Q: The target is the non-heme iron oxygenase ferredoxin subunit from a Candidatus Heimdallarchaeota archaeon.

Target sequence: MKEKILMSTLKLCSVSEIPDNDVKTFKIENKDIAVFKVEGKFYAIDRLCTHLKGNLAKGKLDGKTIKCPLHGSVFSLKTGELLRPPGTVAGWFKKAKNTHIYKTSVKDGLLYIEIKE

Starting minibinder: MSEREREIEELMKRMKEAARELYEMLEKLLDRAEDKPPVHKKLLKVEAVFEAFYNAIMKGKGSLEAIERAIKRYKEEQIKEIEELAKRIQ

A model of the two together, with the target as the first chain:
């Protein structure tokens, strides 16, 4: 039997709806996504931190990194890599993991995202 | 290892076990809750209190017996509060 992975390209918004150095959130295809705009480029990640589900859209954006407001985990927006773990007590019993990133594209001033169904 | 060092090591183990029990309860609530901020608020407070217990043990402040009693009482109080929070969260 042949397994098939379904990928969808979905329109999110006009690129002008996201100011530079800012974020917009989307709930689409059972995904909860934060899209950041940095230096004219768009970076899409899971909105909830992999540690204890802090809201990354309310975190501190610094260049192409995002710091979770709950326990301070820092993620790369480009790769999803965990760059800094959560604080000492917060990390005793649960480790943060890399976050999932989504591919984005721009066509005719519209922002699209690629979603695995 | 001295008797004092052994007592500190054992108390640290019991403190971390108490924290683990509370974190497991809170993580289950986080998985269930659509409105996560009330659970996050409780979790942050529990973490701050256990950080204070840790620092008290490591800096030798006060009686180890008094610290242990405080940890046990706090854990029992938090189990009840988390159970009440769980009733309010759908």
């Amino acid at each position: 039997m042949k397994e098939k992975i379904l990928m969808s390209t979905l329109k999110l918004c006009s690129v002008s709806e996201i100011p530079d150095n800012d974020v917009k959130t989307f709930k689409i295809e059972n995904k909860d996504i934060a899209v950041f705009k940095v230096e004219g480029k768009f970076y899409a990640i899971d909105r909830l931190c992999t540690h204890l589900k802090g809201n990354l859209a309310k975190g501190k954006l610094d260049g192409k990194t995002i710091k979770c407001p709950l326990h301070g985990s820092v993620f790369s927006l480009k790769t999803g890599e965990l760059l800094r773990p959560p604080g000492t007590v917060a990390g005793w019993f649960k480790k943060a993991k890399n976050t999932h990133i989504y591919k984005t594209s721009v066509k005719d001033g519209l922002l699209y995202i690629e979603i695995k169904e | 290892m001295s008797e004092r060092e052994r007592e500190i090591e054992e108390l640290m183990k019991r403190m971390k076990e108490a924290a683990r029990e509370l974190y497991e309860m809170l993580e289950k609530l986080l998985d269930r809750a659509e409105d996560k901020p009330p659970v996050h608020k409780k979790l942050l407070k529990v973490e701050a209190v256990f950080e204070a217990f840790y620092n008290a043990i490591m800096k030798g402040k006060g009686s180890l017996e008094a610290i242990e009693r405080a940890i046990k009482r706090y854990k029992e109080e938090q189990i009840k509060e988390i159970e009440e929070l769980a009733k309010r969260i759908q």

A: All structures and binding changes here are computed, and none is confirmed by measurement.

Q: Is E47->D likely to hurt the interaction with the target?

A: No, it is predicted to help, so this mutant becomes the incumbent. The starting design has no reliable pose, whereas D47, on binder helix 2, packs against and hydrogen-bonds to target H71. The shorter acid may hold that contact with less flexibility.

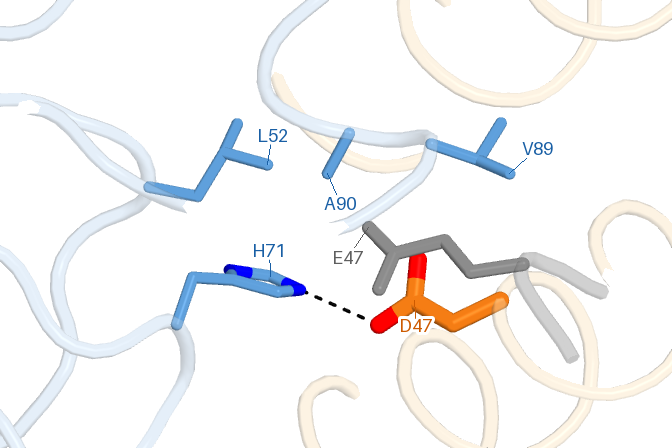
E47->D near target H71 and V89, with the old side chain gray, the new one orange and target residues blue. The close-ups each come from a single predicted structure, whose polar contacts are dashed; the description keeps to bonds found in a majority of the models.

Q: Predict the effect of E27->D + D47->E + I79->K on complex formation.

A: It is predicted to be disfavored. On helix 1, D27 keeps the salt bridge to target K94 and adds one to K53. E47 still hydrogen-bonds to target H71, and position 79, on helix 3, makes no lasting contact either way. Binder E24 loses target F93, but no single swap can be blamed.

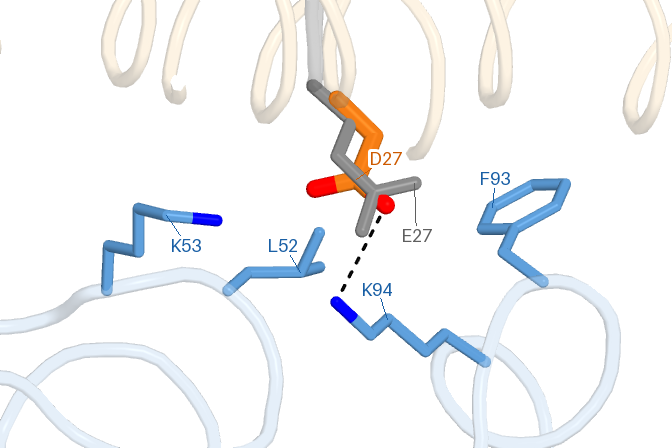
E27->D near target K53 and K94.

Q: What happens to binding with E24->Q + L30->T + D31->A?

A: It is predicted to drop, and the pose becomes uncertain. In the incumbent, these helix 1 residues all reach the target: E24 touches F93, L30 lies against L52 and K53, and D31 pairs with K53. Losing hydrophobic surface, charge or both could be responsible.

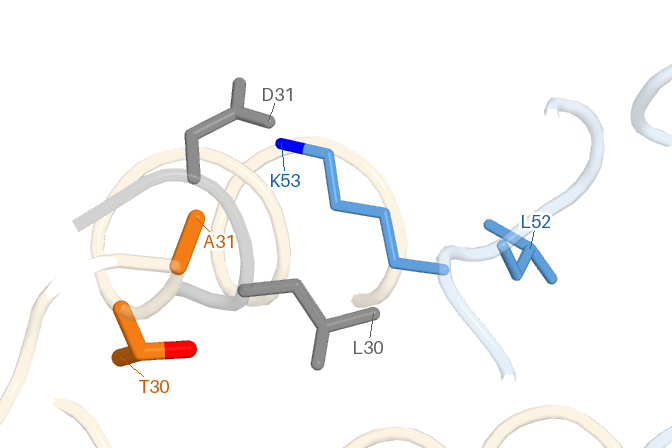
L30->T + D31->A near target L52 and K53, overlaid on the earlier pose.

Q: Imagine the incumbent with only L30->K. How would its affinity compare?

A: Predicted affinity is far lower, with no dependable pose. Lysine probably covers target L52 less well than leucine and brings a positive charge beside target K53.

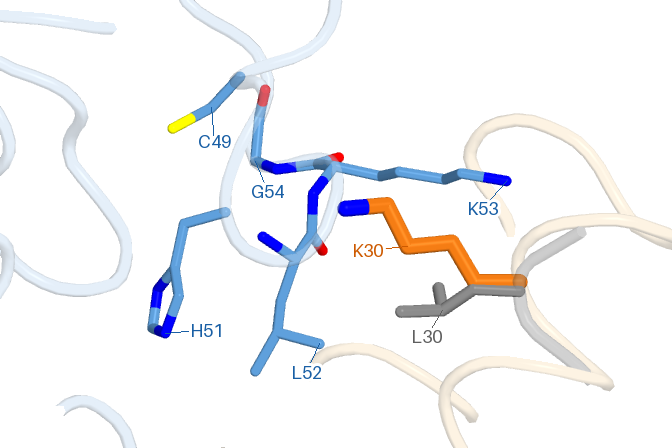
L30->K near target L52 and K53, overlaid on the earlier pose.

Q: Does Y54->H hurt or help binding?

A: It is predicted to help, and is kept. Both rings lie against target W92 from helix 2, while binder Y23 gains contact with target V89. The smaller ring may let the binder settle differently.

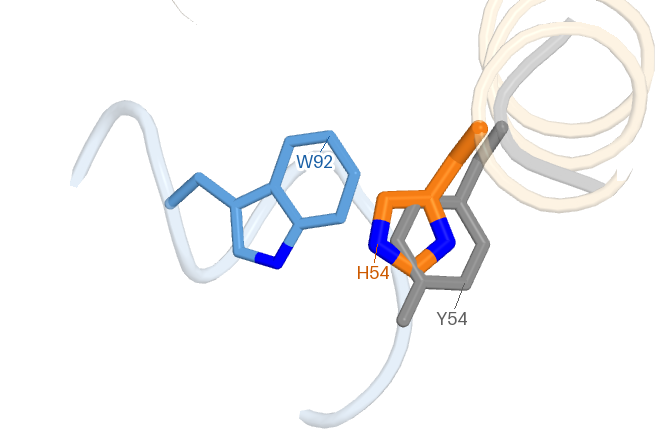
Y54->H beside target W92.

Q: Is D31->V likely to hurt the interaction?

A: Yes, the prediction is much worse, and the binder has no clear placement. Valine cannot replace the salt bridge to target K53, and its branched side chain also suits a helix poorly.

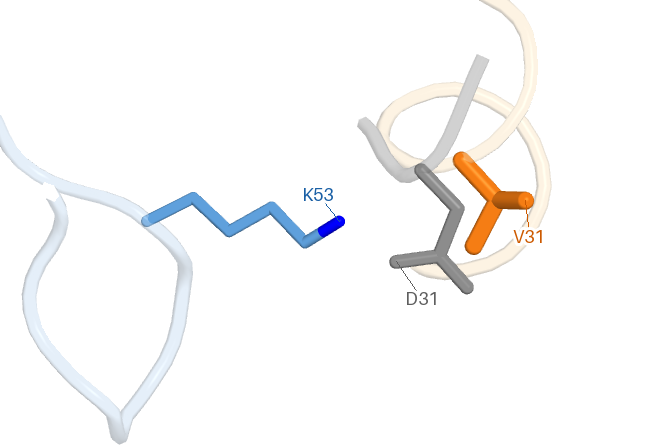
D31->V beside target K53.

Q: What do you predict for complex formation with Y23->V + H40->W + L43->R?

A: It is predicted to be strongly disfavored, with no trustworthy pose. The incumbent's Y23, on helix 1, covers target V89, A90 and F93. On helix 2, H40 hydrogen-bonds to the backbone of target L52 and K53, and L43 touches L52. Shrinking the first, enlarging the second or charging the third could each do harm.

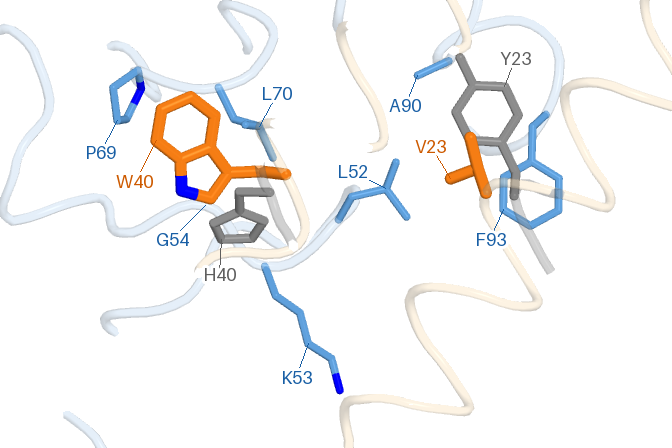
Y23->V + H40->W near target L52, L70 and F93, overlaid on the earlier pose.

Q: What happens to binding with A19->G?

A: It is predicted to rise, giving a new incumbent. Alanine here on helix 1 makes no lasting contact, and glycine only grazes target F93. Removing the methyl may allow repacking: binder Y23 trades target V89 for L52 and K94, and binder F50 reaches target F93 as binder E24 and E27 leave it.

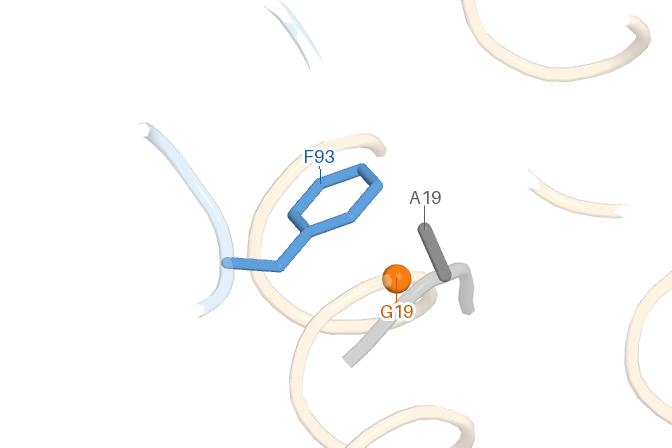
A19->G beside target F93.

Q: How would affinity compare with Y23->E + K36->Q + H54->M?

A: It is predicted to be far lower, and the pose is unresolved. The incumbent's Y23 spans target L52, A90, F93 and K94, while K36 and H54, on helix 2, touch target K53 and W92 respectively. An acid in that largely hydrophobic site at 23 is a plausible culprit, though not isolated here.

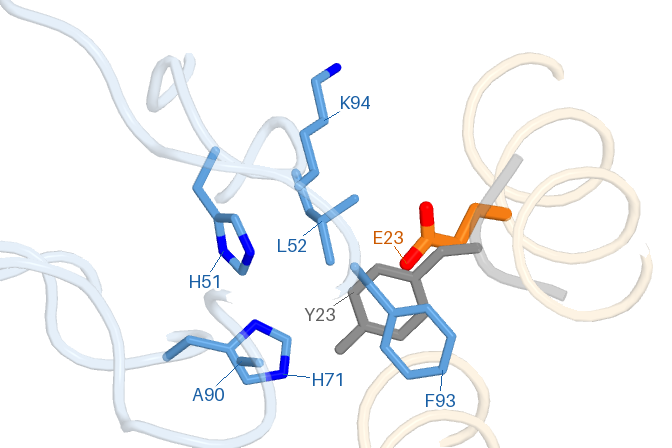
Y23->E near target L52, A90, F93 and K94.

Q: Does Y23->H hurt or help?

A: It hurts predicted binding badly. Of tyrosine's four target partners, histidine keeps only F93, which binder R20 loses. Binder L44 and D47 gain packing on target H71 and A90 respectively, but the smaller, more polar ring seems unable to span the site.

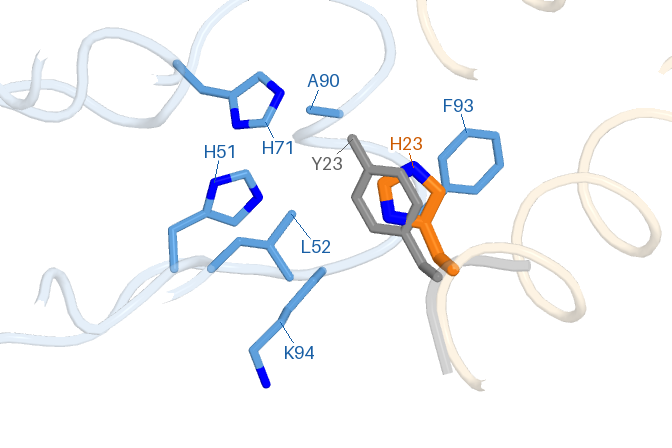
Y23->H near target L52, A90, F93 and K94.

Q: Is E27->D + L43->I + E68->D likely to hurt the interaction?

A: No, it is predicted to help, and all three swaps carry forward. D27 pairs with both target K53 and K94, where glutamate pairs only with K94. I43 stays against target L52, position 68 on helix 3 has no steady contact, and binder M12 gains target W92. The extra salt bridge may contribute, but E27->D also appears in an earlier losing mutant, so credit stays with the combination.

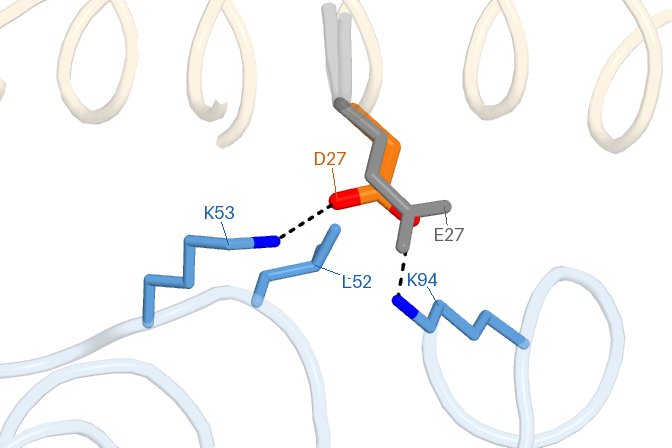
E27->D near target L52, K53 and K94.

Q: Predict how M15->L affects complex formation.

A: It is predicted to be disfavored. Methionine on helix 1 rests against target W92, whereas leucine merely brushes F93, perhaps lacking the reach. Binder D47 gains packing on target H71, but binder R20 and Y23 lose target F93 and K94 respectively.

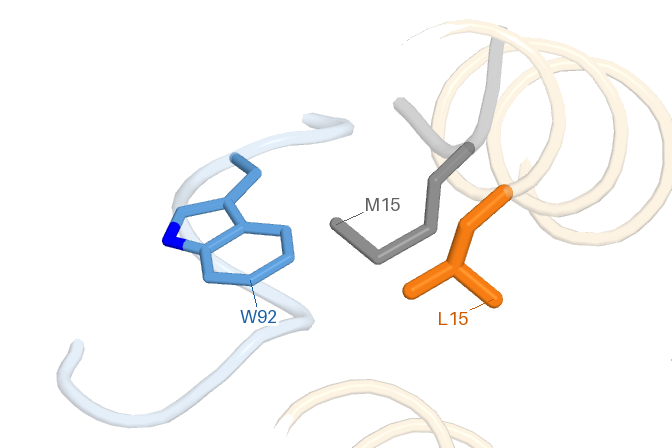
M15->L beside target W92.

Q: What happens to binding with G19->S?

A: It is predicted to fall sharply. Serine grazes target V89 instead of F93. Binder Y23 slips from target L52 and K94 back to V89, and binder M12 loses target W92, despite some new contacts elsewhere. Since alanine also trails glycine, even a small side chain seems to obstruct the preferred packing.

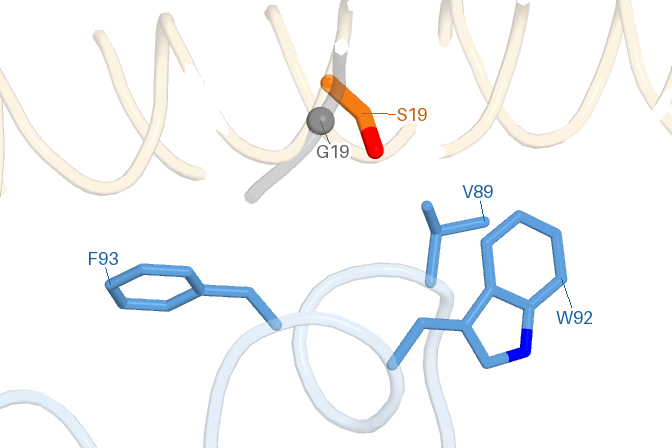
G19->S near target V89, W92 and F93.

Q: How would affinity compare with only R20->A?

A: Predicted affinity is roughly unchanged, so the incumbent stays. Alanine on helix 1 still touches target F93 but gives up arginine's hydrogen bond to the backbone of target W92, suggesting that this bond adds little.

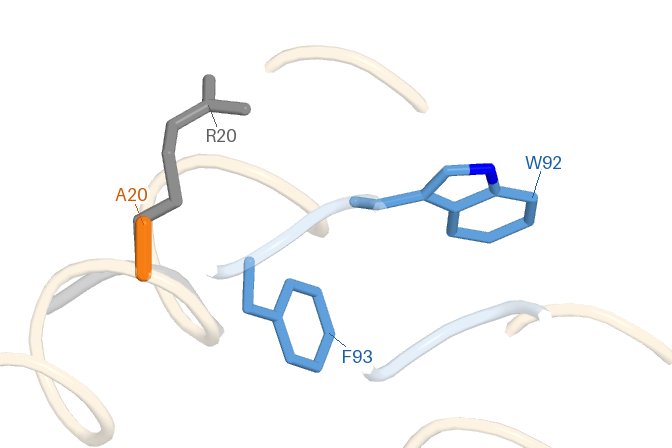
R20->A near target W92 and F93.

Q: Does E51->N hurt or help?

A: Neither, by the prediction, and E51 stays. Glutamate on helix 2 lies against target V89, which asparagine only skims. That packing and the charge both appear dispensable.

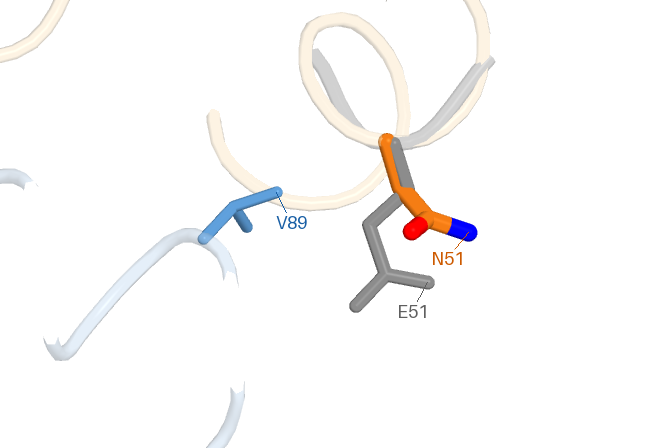
E51->N beside target V89.

Q: Is H40->R likely to hurt the interaction?

A: Yes, severely, according to the prediction. Arginine keeps the hydrogen bond to the backbone of target K53 but loses the one to L52, along with packing on L70. It also comes close to target R47, where like charges probably repel, and several other binder contacts drop away.

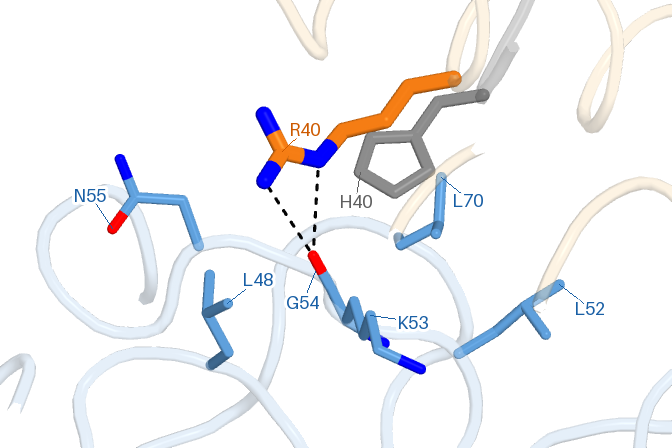
H40->R near target L52, K53 and L70.

Q: What is the prediction for complex formation with Y23->L?

A: It is predicted to be strongly disfavored, with no convincing pose. Hydrophobicity alone seems insufficient to bridge target L52, A90, F93 and K94. Since histidine also falls short, tyrosine's large aromatic ring is probably what matters.

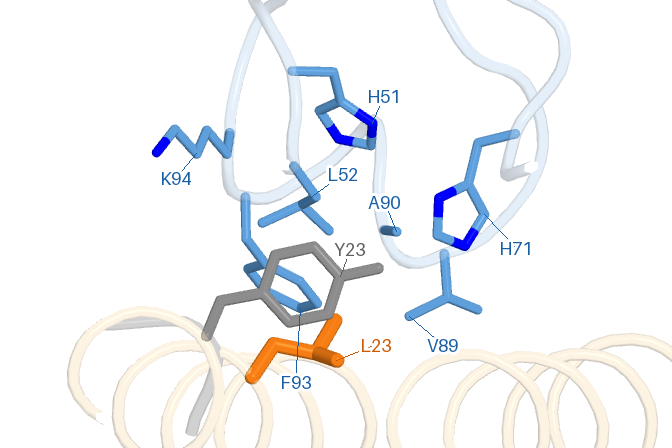
Y23->L near target L52, A90, F93 and K94.

Q: Which design is best overall?

A: The one carrying A19->G + E27->D + L43->I + E47->D + Y54->H + E68->D. It is predicted to bind far better than the start, with a confidently modelled interface.

Final sequence: MSEREREIEELMKRMKEAGRELYEMLDKLLDRAEDKPPVHKKILKVDAVFEAFHNAIMKGKGSLEAIDRAIKRYKEEQIKEIEELAKRIQ

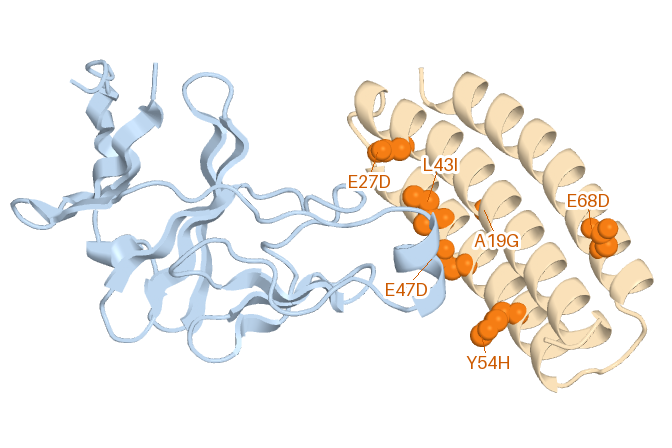
The final complex, with the target pale blue, the binder pale orange and side chains that differ from the start as orange spheres.

Q: What does this target want from a binder?

A: The predictions favor two helices covering the target's L52 loop and its hydrophobic stretch from V89 to F93. On binder helix 1, they favor tyrosine at 23 to bridge those regions, glycine at 19 to leave room, methionine at 15 against target W92 and leucine at 30 against target L52. Acids at 27 and 31 complement target K53 and K94.

On helix 2, they favor histidine at 40 for the target's loop backbone, aspartate at 47 for target H71 and histidine at 54 against target W92, with isoleucine or leucine at 43 touching target L52. Binder positions 20 and 51 look tolerant. The predictions argue against positive charge at 30 or 40, a smaller residue at 23, a side chain at 19 and giving up the acid at 31.